# Nanobody design against a DUF2642 domain-containing protein from Brevibacillus

Target, the Brevibacillus DUF2642 domain-containing protein (possibly one domain of it): MSFEDKLRSYLGETVEVITGYQVTTGVLIRVTDSTATILASAAPGYGSDQQVTFQQDRITYVRIV

Starting nanobody (VHH): QVQLVESGGGVVQPGRSLRLSCAASGSTDSIDIMGWYRQAPGKQRELVASIAIEYGVINYADSVKGRFTISRDNSKNTMYLQMNSLKPEDTAVYYCYAIVIEGDDPYTSPVTVYWGQGTQVTVSS

The site lies mostly on the target's strands, with Arg8 and Ser9 on a helix. The binder's CDR2 meets the target from Arg8 to Glu13. CDR3, helped by CDR1, covers hydrophobic target residues Ile29 and Leu39, and it also reaches the target's polar Arg30, Thr35, Gln51, Thr53 and Gln55. Numbering runs sequentially along each chain, without an antibody scheme.

All structures and changes in binding here are computed predictions, not measurements. Each mutant is made from, and compared with, the best design so far, called the parent.

1. D32W with P106S is predicted to diminish binding sharply. In the parent, binder Asp32 has no stable partner, while Pro106 rests against target Thr35 and forms a backbone hydrogen bond to target Thr53. The mutant cannot be placed reliably. A looser loop or the bulk of tryptophan could be responsible, and neither replacement is kept.

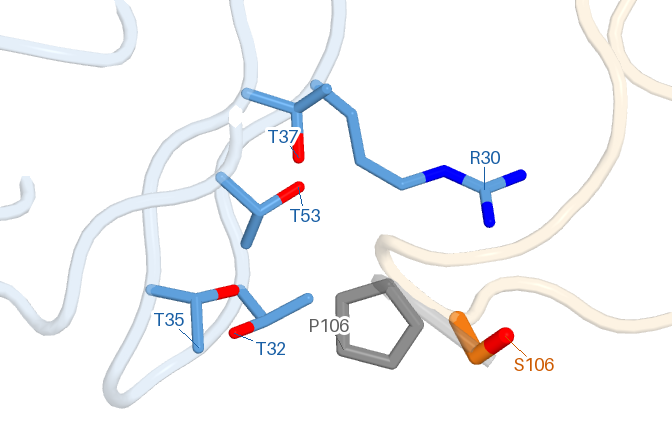
P106S overlaid on the parent's pose, with the old side chain gray, the new one orange, and target Arg30, Thr35, Thr37 and Thr53 blue. The close-ups each come from a single predicted structure, whose polar contacts are dashed; the description keeps to bonds found in a majority of the models.

2. D32N with S109Q is predicted to boost binding, and this mutant becomes the parent. Binder Ser109 held target Gln51 only through a backbone hydrogen bond. Gln109 keeps that bond and adds hydrogen bonds to target Arg30, Thr37 and Gln51, as suits a long amide that both donates and accepts. Binder Asn32 just grazes target Ile29. The contacts point to Gln109, but the paired replacements share the credit.

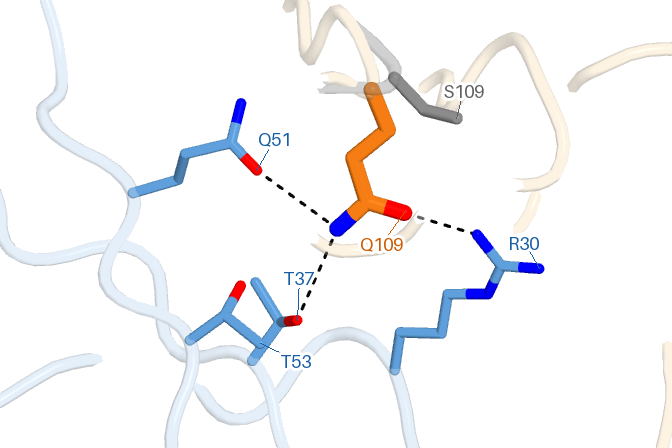
S109Q beside target Arg30, Thr37, Gln51 and Thr53.

3. V111A is predicted to diminish binding greatly, so valine stays. Binder Val111 nestles against target Ile29, Leu39 and Gln51. Alanine retains only the Leu39 packing, although it gains a backbone bond to Gln51. Binder Ile99 now reaches target Leu39, but binder Pro106 leaves target Thr35 and binder Gln109 loses a bond to target Gln51. Valine's branches probably fill space that a single methyl cannot.

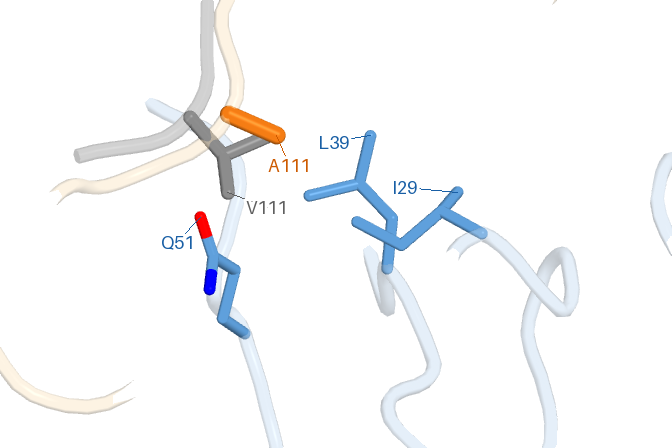
V111A with target Ile29, Leu39 and Gln51.

4. Q109N is predicted to diminish binding and is dropped. The binder's hydrogen bonds from this position to target Arg30, Thr37 and Gln51 give way to faint contact with Arg30 and Gln51, and binder Pro106 slips off target Thr35. Asparagine offers the same amide on a chain one carbon shorter, so reach appears to matter.

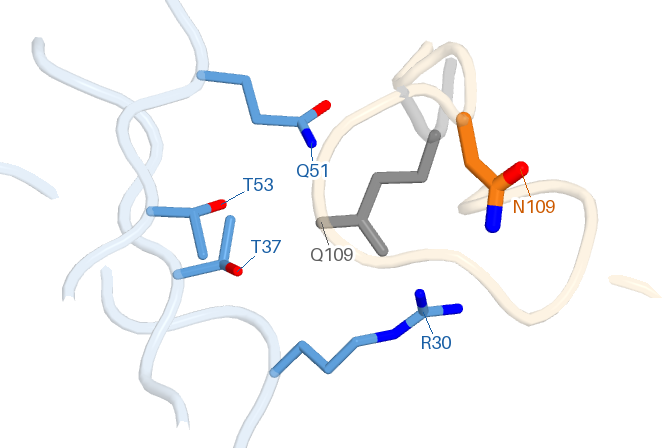
Q109N near target Arg30, Thr37, Gln51 and Thr53.

5. Y55D leaves predicted binding about the same, and the parent stands. Binder Tyr55 hydrogen-bonds to target Arg8 and lies against both Arg8 and Leu11. Aspartate still touches Leu11 and forms a salt bridge with Arg8, which may make up for the lost ring surface.

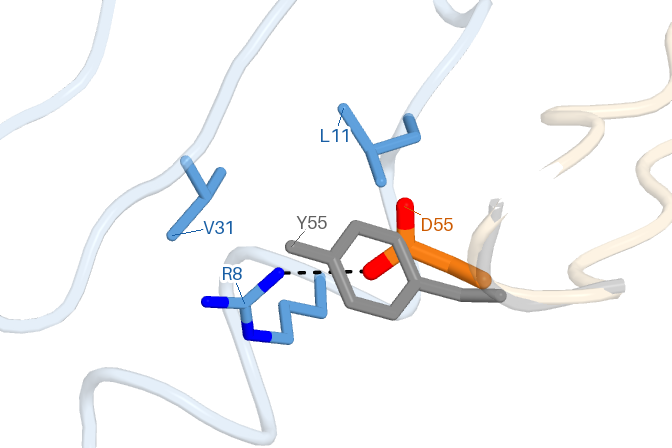
Y55D with target Arg8, Leu11 and Val31.

6. S50R is predicted to diminish binding severely and is discarded. Binder Ser50 only brushes target Leu11 and Gly12. Arginine hydrogen-bonds to the target's Gly12 backbone and Thr14, and leans on Gly12 and Val27. However, binder Val57 leaves target Ser9, and binder Asn59 trades its bonds to the target backbone at Ser9 and Leu11 for one to Glu13. Fitting in so large a side chain seems to cost CDR2 more than the new contacts return.

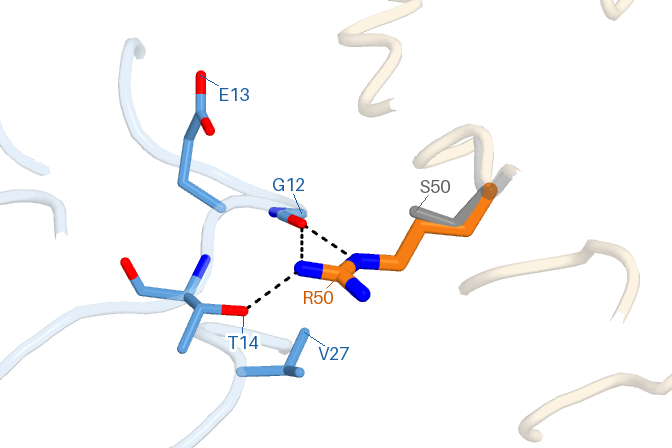
S50R, with the parent overlaid on the mutant's pose, beside target Gly12, Glu13, Thr14 and Val27.

7. Together, Y55L and N59F are predicted to diminish binding sharply, and neither is kept. In the parent, Tyr55 hydrogen-bonds to target Arg8, and Asn59 to the target backbone at Ser9 and Leu11. Neither new side chain can make such bonds, which is a plausible cause. The mutant has no dependable modelled position, though, and the effects cannot be separated.

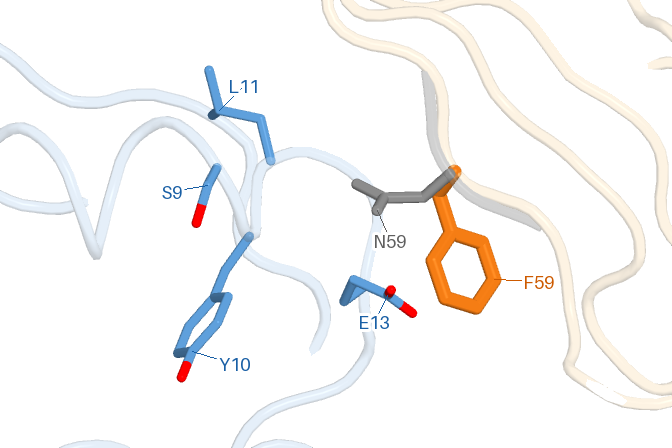
N59F overlaid on the parent's pose, with target Ser9, Tyr10, Leu11 and Glu13.

8. N59D is predicted to diminish binding greatly, so asparagine remains. How the mutant sits is uncertain, but the parent suggests a reason. Binder Asn59 can donate hydrogen bonds to the target backbone, whereas the similarly shaped aspartate cannot. It would also bring a negative charge next to target Glu13.

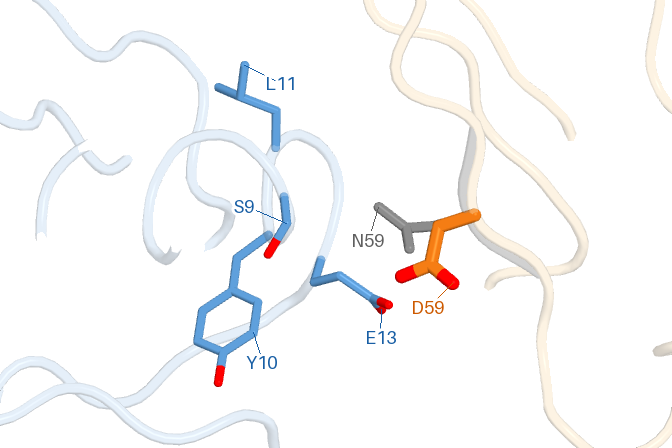
N59D superimposed on the parent's pose, near target Ser9, Tyr10, Leu11 and Glu13.

9. I99L is predicted to diminish binding severely and is rejected. Binder Ile99 sits against target Ile29, and the leucine mutant yields no trustworthy complex. The two side chains match in size and are both hydrophobic, so the position of the branch may matter, either for the fit or for the shape of CDR3.

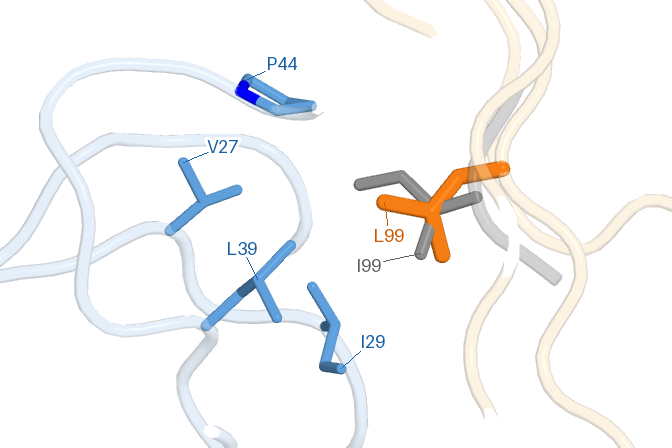
I99L with target Val27, Ile29, Leu39 and Pro44.

10. With Y55F, predicted binding is essentially unchanged, and tyrosine stays. The ring still covers target Arg8 and Leu11 but loses the hydrogen bond to Arg8. Contacts from binder Gly103 to target Arg30 and from binder Val111 to target Gln51 also lapse. The hydroxyl looks dispensable.

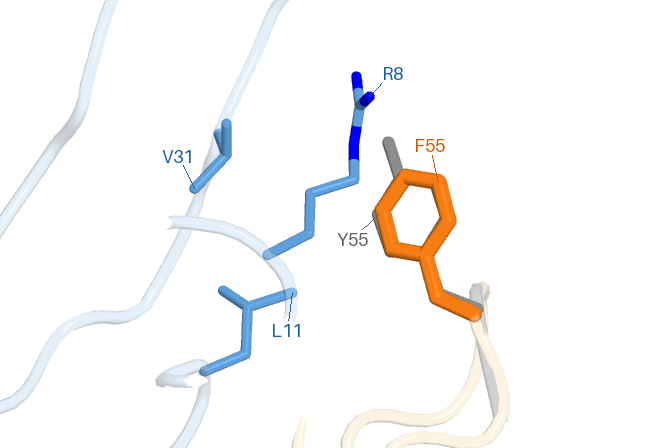
Y55F beside target Arg8, Leu11 and Val31.

11. Y107G is predicted to diminish binding and is not carried forward. Binder Tyr107 lies across target Thr35 and Thr53 and hydrogen-bonds to Gln55, while glycine makes no lasting contact. Binder Val57 picks up target Arg8, but binder Val111 loses target Gln51. The missing ring, and perhaps a floppier loop, would account for the decline.

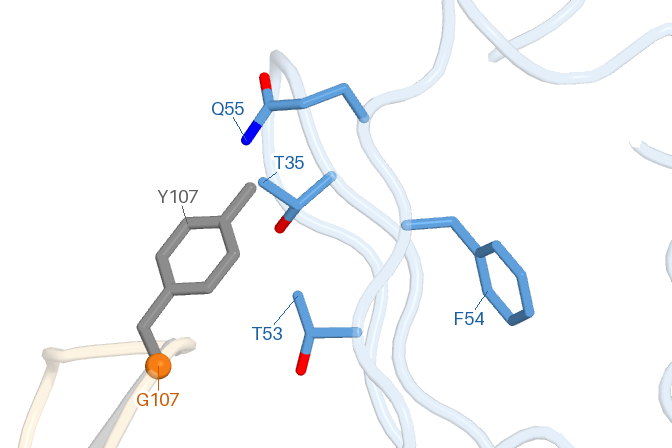
Y107G with target Thr35, Thr53, Phe54 and Gln55.

12. The pair N59R and D104E is predicted to diminish binding, so the parent stands. Binder Arg59 forms a salt bridge with target Glu13 and keeps the bond to the target's Ser9 backbone, but loses the one to Leu11. Binder Glu104 makes a backbone bond to target Arg30, which Asp104 only grazed, while binder Gly103 loses its own. Binder Tyr107 also loses its bond to target Gln55. The losses apparently outweigh the gains, though this mutant cannot show which replacement is responsible.

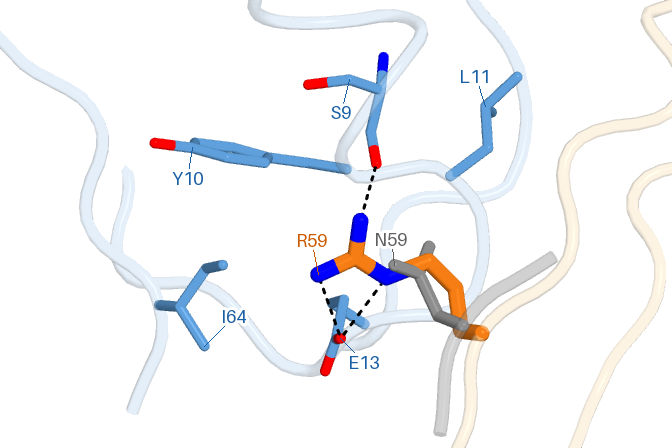
N59R near target Ser9, Tyr10, Leu11, Glu13 and Ile64.

13. S50N is predicted to boost binding and joins the parent. Where serine hardly reached the target, binder Asn50 fits against target Gly12 and hydrogen-bonds to its backbone. The gain comes even though binder Val57 and Asn59 let go of target Ser9. Glycine leaves its backbone accessible, and a modest amide can probably use it while sparing Asn59's bond to target Leu11, which Arg50 did not.

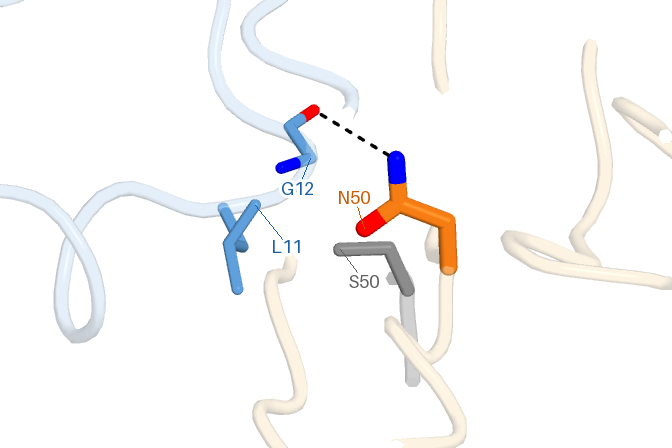
S50N with target Leu11 and Gly12.

14. P110K is predicted to boost binding, making this mutant the parent. Both proline and lysine make only glancing contact with target Gln51, so the contacts do not explain the gain. Removing proline might let the backbone settle better between binder Gln109 and Val111.

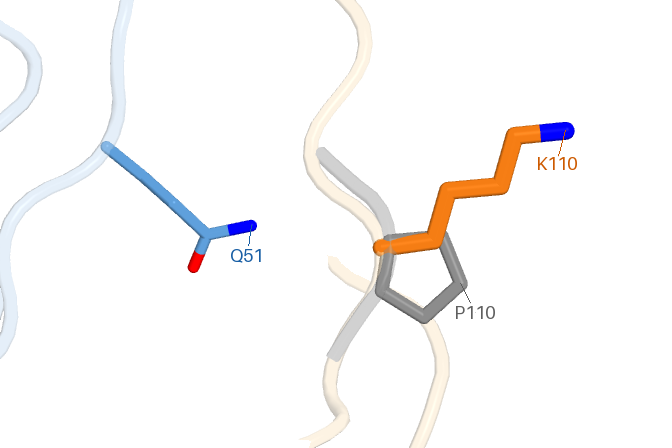
P110K beside target Gln51.

15. I33V is predicted to diminish binding, and isoleucine is retained. Binder Ile33 presses against target Ile29, whereas valine has no consistent contact. Being one carbon smaller, it probably falls short of this hydrophobic patch.

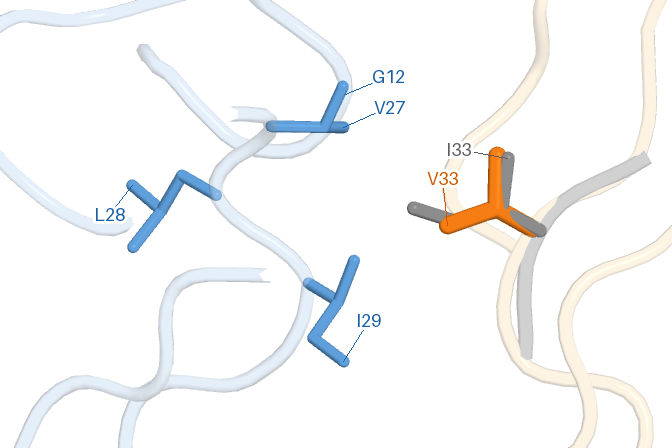
I33V with target Gly12, Val27, Leu28 and Ile29.

16. K110S makes little difference to predicted binding, so lysine stays. Serine, like lysine, merely skims target Gln51. This suggests that the earlier gain at binder position 110 owes more to losing proline than to adding positive charge.

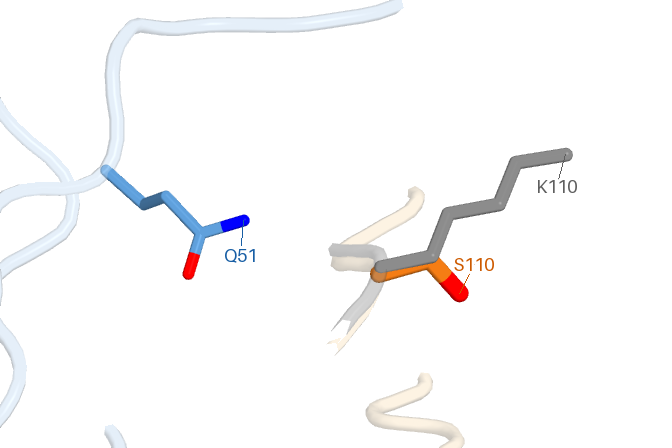
K110S next to target Gln51.

17. I101F is predicted to diminish binding greatly and is dropped. Binder Phe101 touches target Ile29 and Arg30 just as isoleucine does, so the contacts offer no explanation. A broad, rigid ring may simply fit this spot less well.

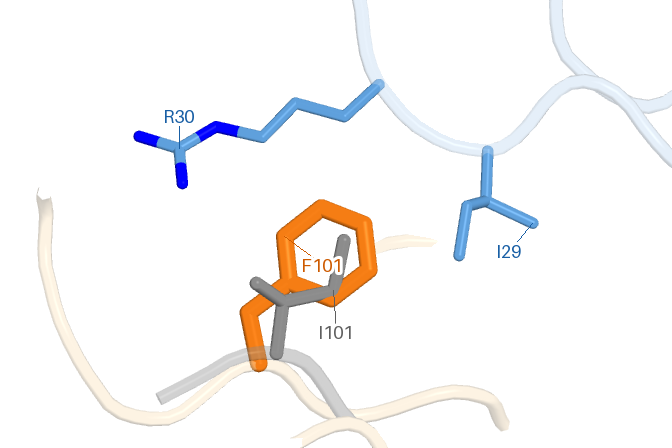
I101F with target Ile29 and Arg30.

18. D104E alone leaves predicted binding about level and is not adopted. In this parent, binder Asp104 already bonds to target Arg30 through its backbone, and glutamate does the same, so side-chain length seems unimportant. That points to N59R as the likelier cause of the decline in mutant 12, although the parents differ.

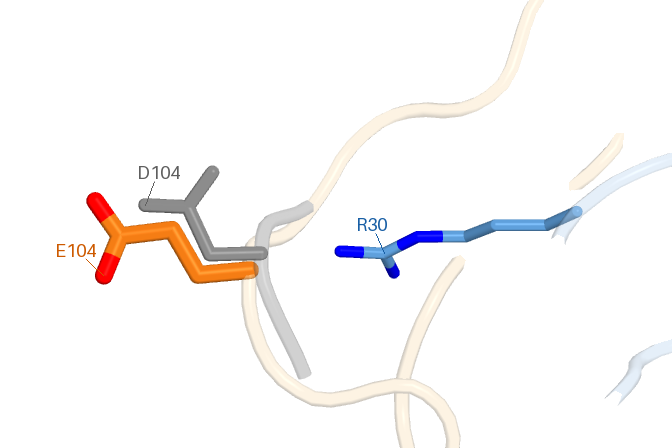
D104E beside target Arg30.

The best design is mutant 14, which carries D32N, S50N, S109Q and P110K. Together these replacements are predicted to boost binding greatly over the starting nanobody. The interface is modelled with confidence, and in it binder Asn32 hydrogen-bonds to the backbone of target Ile29.

Final sequence: QVQLVESGGGVVQPGRSLRLSCAASGSTDSINIMGWYRQAPGKQRELVANIAIEYGVINYADSVKGRFTISRDNSKNTMYLQMNSLKPEDTAVYYCYAIVIEGDDPYTQKVTVYWGQGTQVTVSS

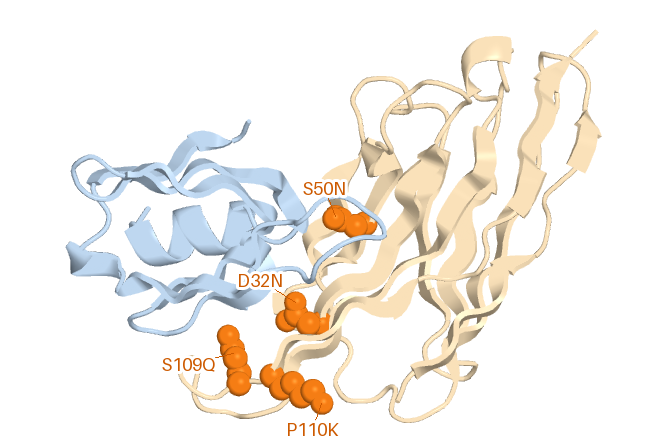
The whole final complex, with the target pale blue, the binder pale orange, and side chains that differ from the start as orange spheres.

For this target, the predictions favor a closely fitted aliphatic cluster around its Ile29 and Leu39, supplied by binder Ile33, Ile99, Ile101 and Val111. Shape appears to count as well as hydrophobicity, since the smaller, differently branched and aromatic replacements tried there all lower predicted binding.

Around that cluster, they favor neutral amides of suitable length: binder Asn50 and Asn59 for the target backbone at Gly12 and Leu11, and binder Gln109 for target Arg30, Thr37 and Gln51. They also favor keeping binder Tyr107 over target Thr35 and Thr53. The binder has more freedom at position 55 (Tyr, Phe or Asp), 104 (Asp or Glu) and 110 (Lys or Ser, in preference to Pro).

The predictions argue against arginine at binder position 50, aspartate and probably other departures from asparagine at 59, and a shorter side chain at 109. New contacts are best weighed against the neighbouring ones they displace.